The target is a heavy-metal-associated domain-containing protein from an unclassified Halobacillus, possibly a single domain of that protein.

Target sequence: MKEMTLKVKEITGPSDKDIITDNLAAVWGVRSTKVNAPLGEVTISYNEEAASRVDIEQAVKNAGFTLI

Starting antibody Fv, numbered sequentially along each chain: VH: QVQLVQSGGEVKKPGASVKVSCKASGYNFLLHIISWVRQAPGQGLEWMGWINALIVKTNYEQKFQGRVTMTTDTSTGTAYMELRSLTSDDTAVYYCARTMGRTDDGKYDAGFDVWGQGTTVTVSS VL: DIQLTQSPDSLAVSLGERATINCKSSQSLFDSRVQINYLAWYQQKPGQPPKLLIYWASTRHSGVPDRFSGSGSGTDFTLTISSLQAEDVAVYYCQQTNSLPLTFGGGTKVDIK

The two are predicted to dock like this:
């Protein structure tokens, strides 16, 4: 089990948090997420045997967000 | 009104292939992984693998690796499972099922909350 | 691979009585960071697909009657039907969602005595 933090350009409002969270929920092995919109940070707890950092980053990009 | 509707039953000869479809409706197809689970007559449930349409990734159970291909058509919301080189041991009901998505507090991996009706595949000479 | 062993293989319970089904995992299904046991329970009636009853060991899925409850942690889990009804005659399966490959228990058939 690992934890990572992604820096995301422009997270605005509750809708953006929901979109990010919904897309991360589609990656099996992601166990929880926390979104800090003011800081542009998404903290992900995950099973690294099931999901890679690349999988998680791809889900955030597919949700329409830019990684810093 | 979330549902998964599967293609009809099939009878195949040994050595043939079968491709089963699973049409999803009533939800965002990209936000839920589709698993394939089979059940031989009078037997339990066997997970075959899954496909994540969002990130275009598959995971197959080892015994099916090399014989199974799982795909999706995101424009129609349809998942497919093709099983090749069939034997009589592949006679079973094949189910598609989706994983439960997000819960209220951002925790996941709950279980399979929606199942297709099943597709009976019979392999006989 | 995580193996799940269900017991008993079958049981017969009088209407209105308690049915208890056990599931034992070869490895712990508990993640202490999220405080979740990754175990689900399904009901399957003849000719039907499985139906999700319980996830995370003890959380009832929407629409599931409250006579169904799940308990346990780590490697030992229990599905309880507090007052068996006629429509509860089915085969019950546990499933772990902790590790790939996903695996199911062998099933427990519940009948009316």

All structures here were modeled, and every effect on binding is a prediction rather than a measurement.

## Round 1: heavy-chain D109S

Heavy-chain D109S, in CDR-H3, ranked worse than the starting design. The aspartate had lain against target W28, hydrogen-bonded to the G29 backbone and formed a salt bridge with R31. Serine, shorter and uncharged, held no lasting contact. The pose shifted and heavy-chain Y108 lost its packing on target V30, R31 and S32, suggesting that the aspartate also helped position its neighbor. The starting design remained the parent sequence, the one on which the next round was built.

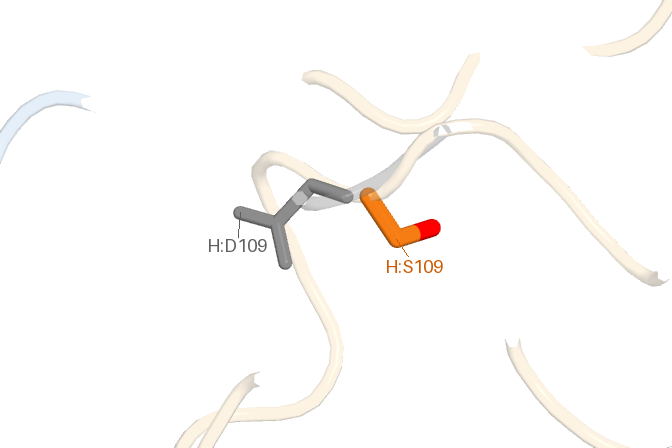
Heavy-chain D109S with the old binder laid onto the new pose, in close-up colors of gray for the old side chain, orange for the new and blue for target residues, none of which is near enough to appear here. The close-ups each come from a single predicted structure, whose polar contacts are dashed; only those that persist from model to model count as bonds in the text.

## Round 2: light-chain L100E

The calculation strongly disfavored light-chain L100E, in CDR-L3. Leucine had packed against the exposed loop residue W28 of the target, whereas the glutamate variant could not be placed with confidence. Losing a well-fitted hydrophobic partner for the indole ring was a plausible cause, but there were no reliable new contacts to confirm it. Leucine stayed.

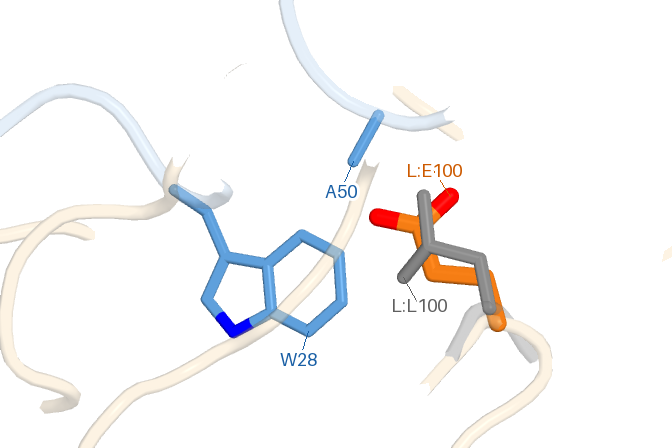
Light-chain L100E laid onto the earlier design's pose, with target W28 and A50.

## Round 3: heavy-chain R102K

Heavy-chain R102K, in CDR-H3, was predicted to bind better. Arginine had formed salt bridges with D18 and D22 on a target helix while resting against T21. Lysine preserved all of this and added a hydrogen bond to T21. Its compact ammonium group may have fitted between the threonine and the acids more easily than the broad guanidinium. K102 entered the parent sequence.

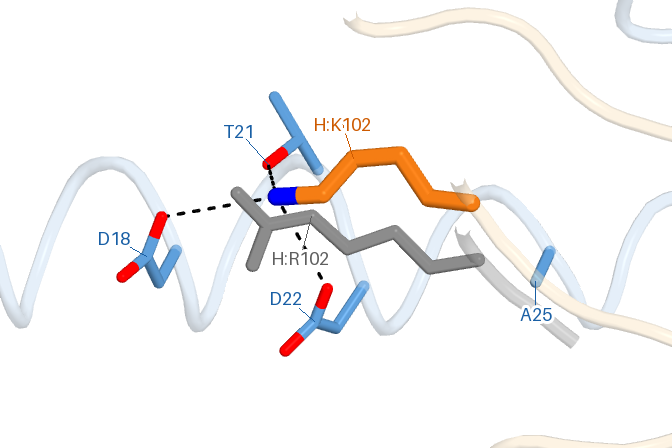
Heavy-chain R102K with target D18, T21, D22 and A25.

## Round 4: heavy-chain T99D

With heavy-chain T99D, at the base of CDR-H3, the design ranked better. Threonine had made no consistent contact with the target, and aspartate only grazed W28. Further along the loop, however, heavy-chain K102 gained packing on target D22, and heavy-chain K107 on target S32. The benefit was therefore probably indirect, perhaps through the shape of the loop. D99 was carried forward alongside K102.

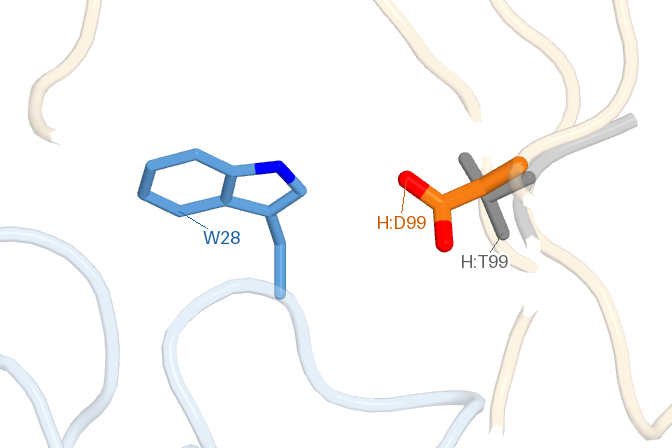
Heavy-chain T99D with target W28.

## Round 5: heavy-chain Y108Q

Heavy-chain Y108Q, in CDR-H3, was predicted to bind worse. Tyrosine had spanned the target's helix and neighboring strand, packing on L24, A25 and V30 through T33. It had also hydrogen-bonded to T33 and the T21 backbone, and paired its own backbone with that of R31.

Glutamine retained only the packing on target A25 and V30. Heavy-chain I33, N52 and L54 also lost their packing on target A26, and small gains elsewhere did not compensate. A flexible amide apparently could not substitute for the rigid ring and its hydroxyl, so tyrosine was kept.

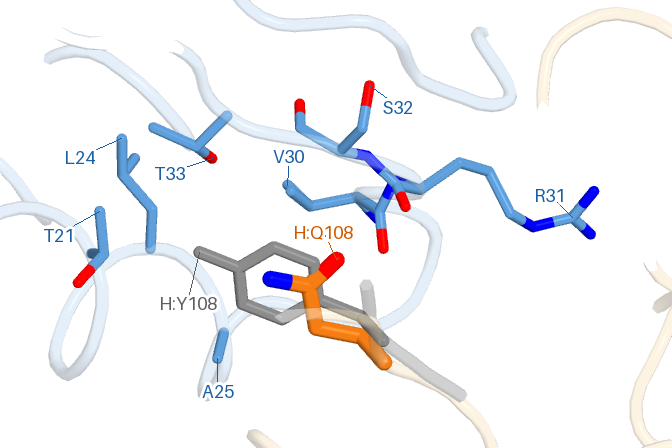
Heavy-chain Y108Q with target T21, L24, A25 and V30 through T33.

## Round 6: light-chain L100Y

Light-chain L100Y ranked far worse than the parent sequence. The leucine's packing against target W28 gave way to a model with no dependable binding pose. Since a large aromatic fared as poorly as glutamate, the site seemed to need something close to leucine in both shape and nonpolar character. The replacement was dropped.

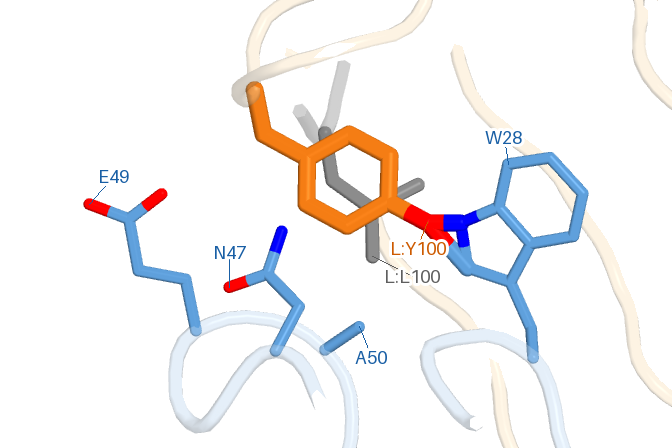
Light-chain L100Y with target W28, N47, E49 and A50.

## Round 7: heavy-chain D99S

Heavy-chain D99S was disfavored by the calculation. Serine brushed target W28 just as aspartate had, but heavy-chain K102 no longer packed on target D22, undoing a gain from round 4. Both hydroxyl residues, threonine and serine, had now ranked below aspartate, which suggested that the carboxylate helped organize CDR-H3. D99 was retained.

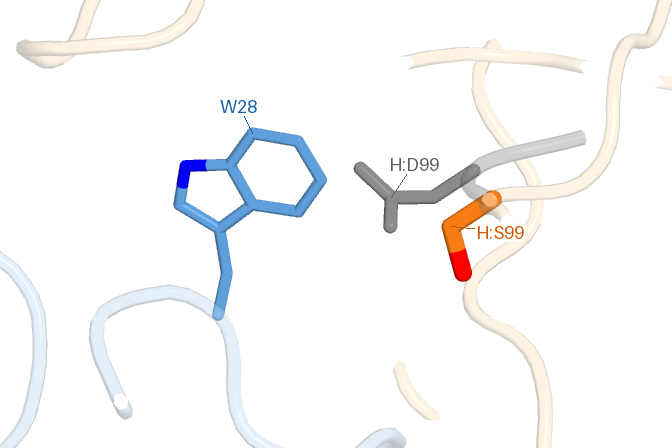
Heavy-chain D99S with target W28.

## Round 8: heavy-chain G106Q

Heavy-chain G106Q, in CDR-H3, ranked about the same as the parent sequence. Both residues made a backbone-to-backbone hydrogen bond with target T33, an interaction that needs no particular side chain. Heavy-chain K102 gained packing on target A25, while heavy-chain N52 and L54 lost theirs on target A26, as did heavy-chain K107 on target S32. With no net advantage, glycine remained.

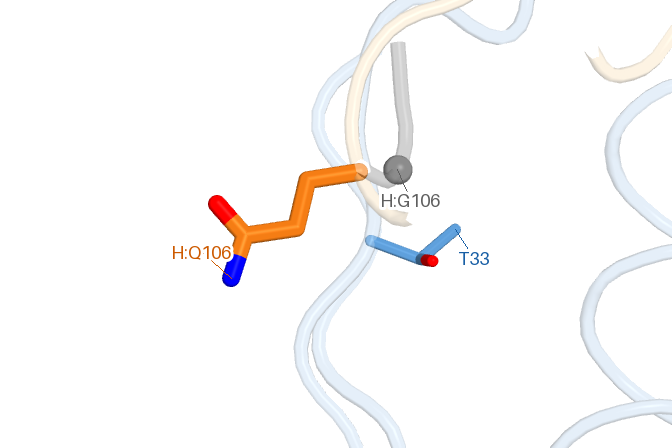
Heavy-chain G106Q with target T33.

## Round 9: heavy-chain K102Y

Predicted binding was far worse with heavy-chain K102Y. Lysine had packed on target T21 and D22, hydrogen-bonding to the former and forming a salt bridge with the latter. Tyrosine merely rested on T21, and some packing on target A26 and S32 was lost too. Both lysine and arginine had paired with the acidic helix face, so the missing positive charge was the likeliest explanation. Lysine stayed.

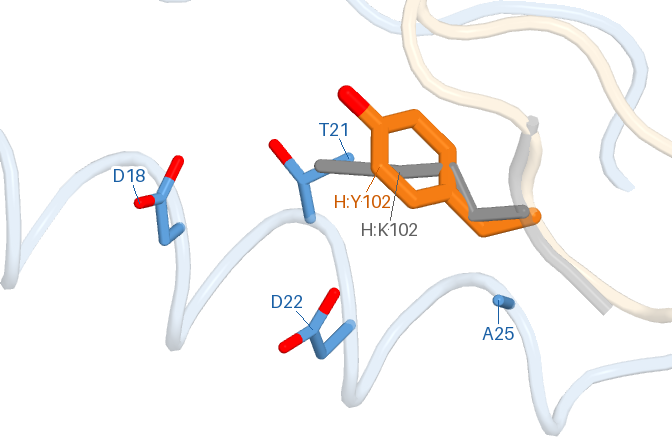
Heavy-chain K102Y with target D18, T21, D22 and A25.

## Round 10: light-chain R33I

The calculation was essentially indifferent to light-chain R33I, in CDR-L1. Arginine had packed on target M1 and hydrogen-bonded to the backbones of K2 and Y46. Isoleucine kept only the M1 contact, and heavy-chain K107 lost its packing on target S32. The arginine's hydrogen bonds thus appeared to add little, perhaps because water competes for such groups near a chain terminus. The parent sequence was unchanged.

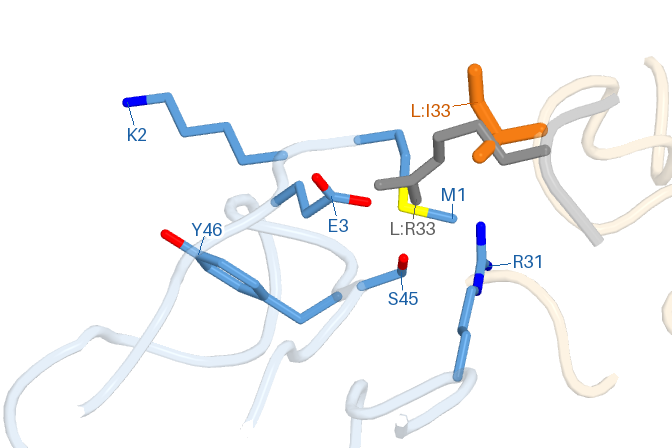
Light-chain R33I with target M1, K2, E3, R31, S45 and Y46.

## Round 11: heavy-chain Y108W

Heavy-chain Y108W was strongly disfavored. Tryptophan lay against target A25, W28, G29 and V30 and hydrogen-bonded to the V30 backbone. It gave up the tyrosine's contacts with target T21, L24 and R31 through T33, and heavy-chain packing on target A26 was lost as it had been with glutamine. Aromatic character alone was evidently insufficient, and the site probably depended on tyrosine's dimensions and terminal hydroxyl together. Y108 was kept.

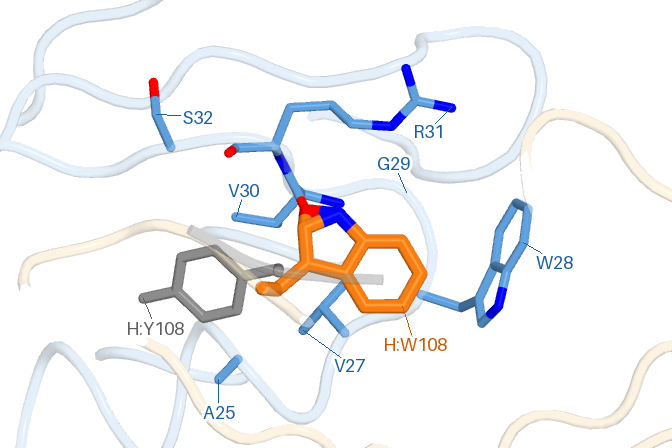
Heavy-chain Y108W with target A25 and V27 through S32.

## Round 12: light-chain L102Y

Light-chain L102Y, in CDR-L3, was predicted to bind far worse. Like light-chain L100, this leucine had packed against target W28, and here too tyrosine left the pose uncertain. The larger ring may have crowded the space that received the tryptophan, although no trustworthy structure showed this. The leucine remained in place.

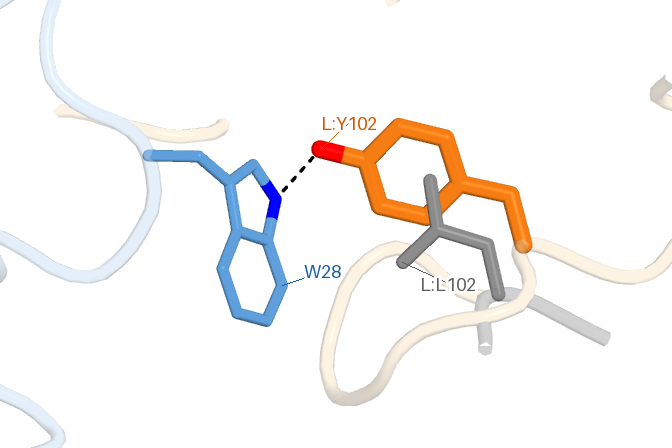
Light-chain L102Y with target W28.

## Round 13: heavy-chain K107I

Heavy-chain K107I, in CDR-H3, left the ranking about level. Lysine had packed on target S32 without forming a salt bridge, and isoleucine made only a glancing contact with target R31. Neither the charge nor the S32 packing seemed to matter much, in contrast to the charge at heavy-chain position 102. The replacement was not adopted.

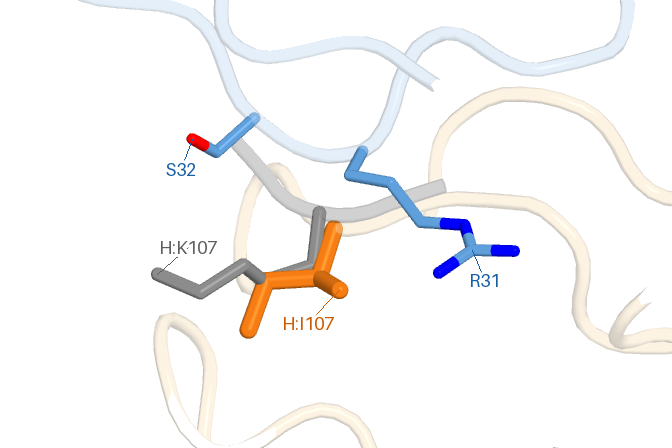
Heavy-chain K107I with target R31 and S32.

## Round 14: light-chain R33M

Light-chain R33M was predicted to bind about as well as the parent sequence. Methionine packed on target M1 and S45 but lacked the arginine's hydrogen bonds to the K2 and Y46 backbones. Together with the isoleucine result, this suggested a tolerant position where nonpolar contact served about as well as polar contact. Arginine was retained.

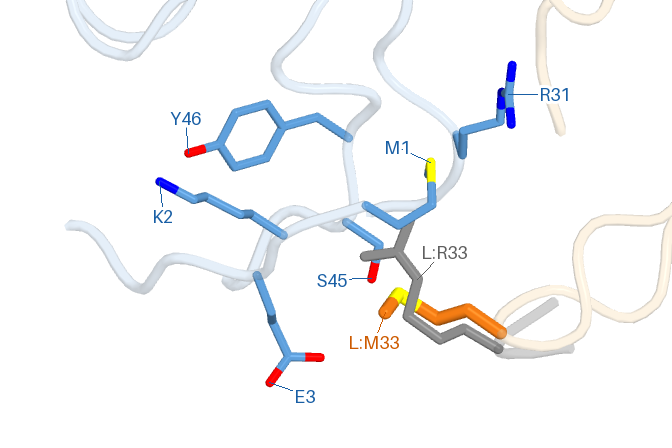
Light-chain R33M with target M1, K2, E3, R31, S45 and Y46.

## Round 15: heavy-chain L54W

Heavy-chain L54W, in CDR-H2, ranked worse. Leucine had sat between the target's helices, touching N23, A26, A59 and N62, with its backbone hydrogen-bonded to N62. Tryptophan kept these interactions, reached target A63 and added a hydrogen bond to the A59 backbone. The contacts did not explain the decline, though strain from the bulkier ring was a possibility. Leucine stayed.

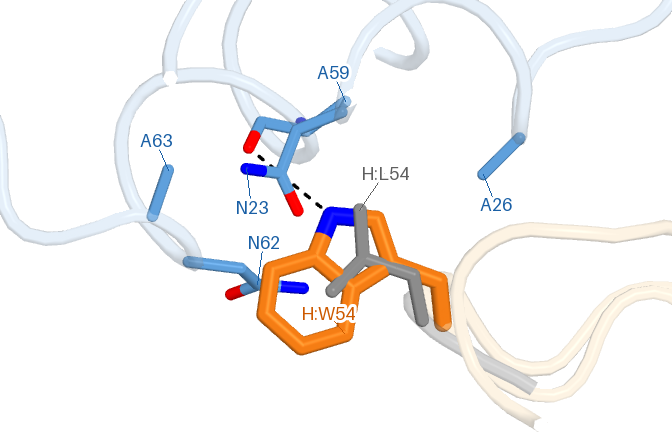
Heavy-chain L54W with target N23, A26, A59, N62 and A63.

## Round 16: heavy-chain N52S

Heavy-chain N52S, in CDR-H2, was favored by the calculation. Asparagine had both packed on target A26 and hydrogen-bonded to its backbone. Serine kept the hydrogen bond without the packing. A smaller donor may have made that bond with less crowding near the end of the helix. S52 joined D99 and K102 in the parent sequence.

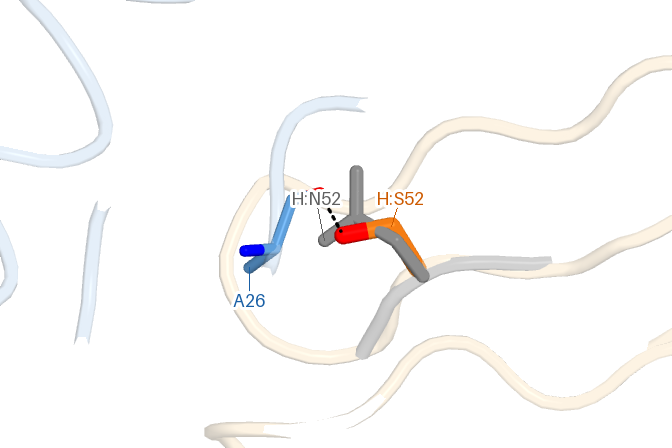
Heavy-chain N52S with target A26.

## Round 17: heavy-chain S52D

With heavy-chain S52D, the design ranked far worse. Aspartate touched target A26 but lost the serine's hydrogen bond to its backbone, and heavy-chain K102 stopped packing on target D22. Serine and asparagine can both donate a hydrogen bond to a backbone carbonyl. A charged aspartate cannot, and would probably be repelled by it. Serine was kept.

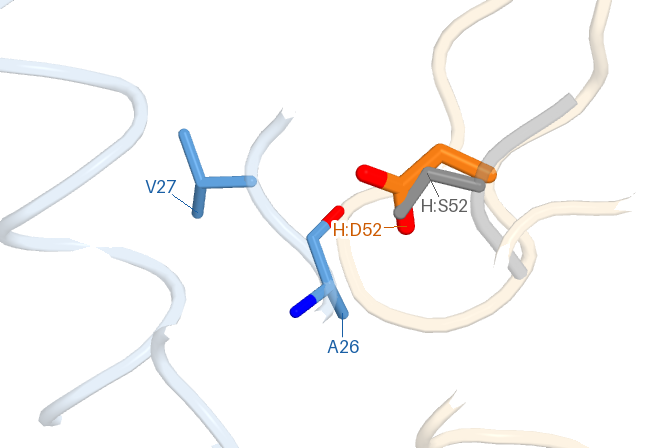
Heavy-chain S52D with target A26 and V27.

## Round 18: heavy-chain K107Y

Heavy-chain K107Y made no appreciable difference to predicted binding. In this parent sequence, lysine only skimmed target R31 and S32, whereas tyrosine packed on S32. Heavy-chain A110 also gained packing on target W28, and light-chain L100 on target A50. As with isoleucine, the altered contacts left the ranking level, consistent with a permissive position. Lysine remained.

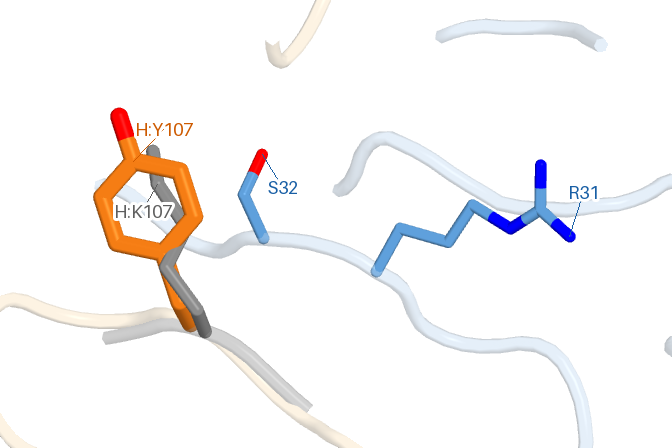
Heavy-chain K107Y with target R31 and S32.

## The final design

The best design carried heavy-chain N52S/T99D/R102K and the original light chain. It ranked far better than the starting design, and its interface was modeled with confidence.

Final sequence: VH: QVQLVQSGGEVKKPGASVKVSCKASGYNFLLHIISWVRQAPGQGLEWMGWISALIVKTNYEQKFQGRVTMTTDTSTGTAYMELRSLTSDDTAVYYCARDMGKTDDGKYDAGFDVWGQGTTVTVSS VL: DIQLTQSPDSLAVSLGERATINCKSSQSLFDSRVQINYLAWYQQKPGQPPKLLIYWASTRHSGVPDRFSGSGSGTDFTLTISSLQAEDVAVYYCQQTNSLPLTFGGGTKVDIK

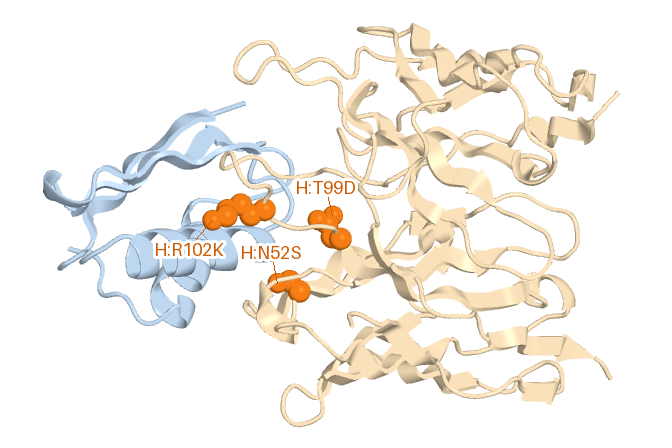
The whole final complex, with the target in pale blue, the binder in pale orange and the side chains that differ from the start as orange spheres.

## What the predictions favored for this target

The predictions favored a close-fitting hydrophobic surround for target W28, supplied by heavy-chain I33 and W50 and light-chain L100 and L102. Only the leucines were varied, and tyrosine at either position, or glutamate at L100, was strongly disfavored.

In heavy-chain CDR-H3, the calculation preferred tyrosine at 108 to bridge the target's helix and strand, and a positive charge at 102, lysine over arginine, facing target D18 and D22. Aspartate ranked above the hydroxyl residues tried at 99 and 109. Neither aspartate held a steady target contact in the final model, so both may have served partly to support the loop.

In heavy-chain CDR-H2, a small hydrogen-bond donor was favored at 52 for the target A26 backbone, and leucine was preferred to tryptophan at 54. Untested contacts included the salt bridges from heavy-chain K57 to target D55 and from light-chain D31 to target R31, and the hydrogen bonds from light-chain N98 to target R31 and N47.

Heavy-chain 106 and 107 and light-chain 33 tolerated the replacements tried, without predicted gain. The changes to avoid, by these predictions, were disturbing the leucines around target W28, replacing heavy-chain Y108, removing the charge at heavy-chain 102, and placing an acid against the target A26 backbone.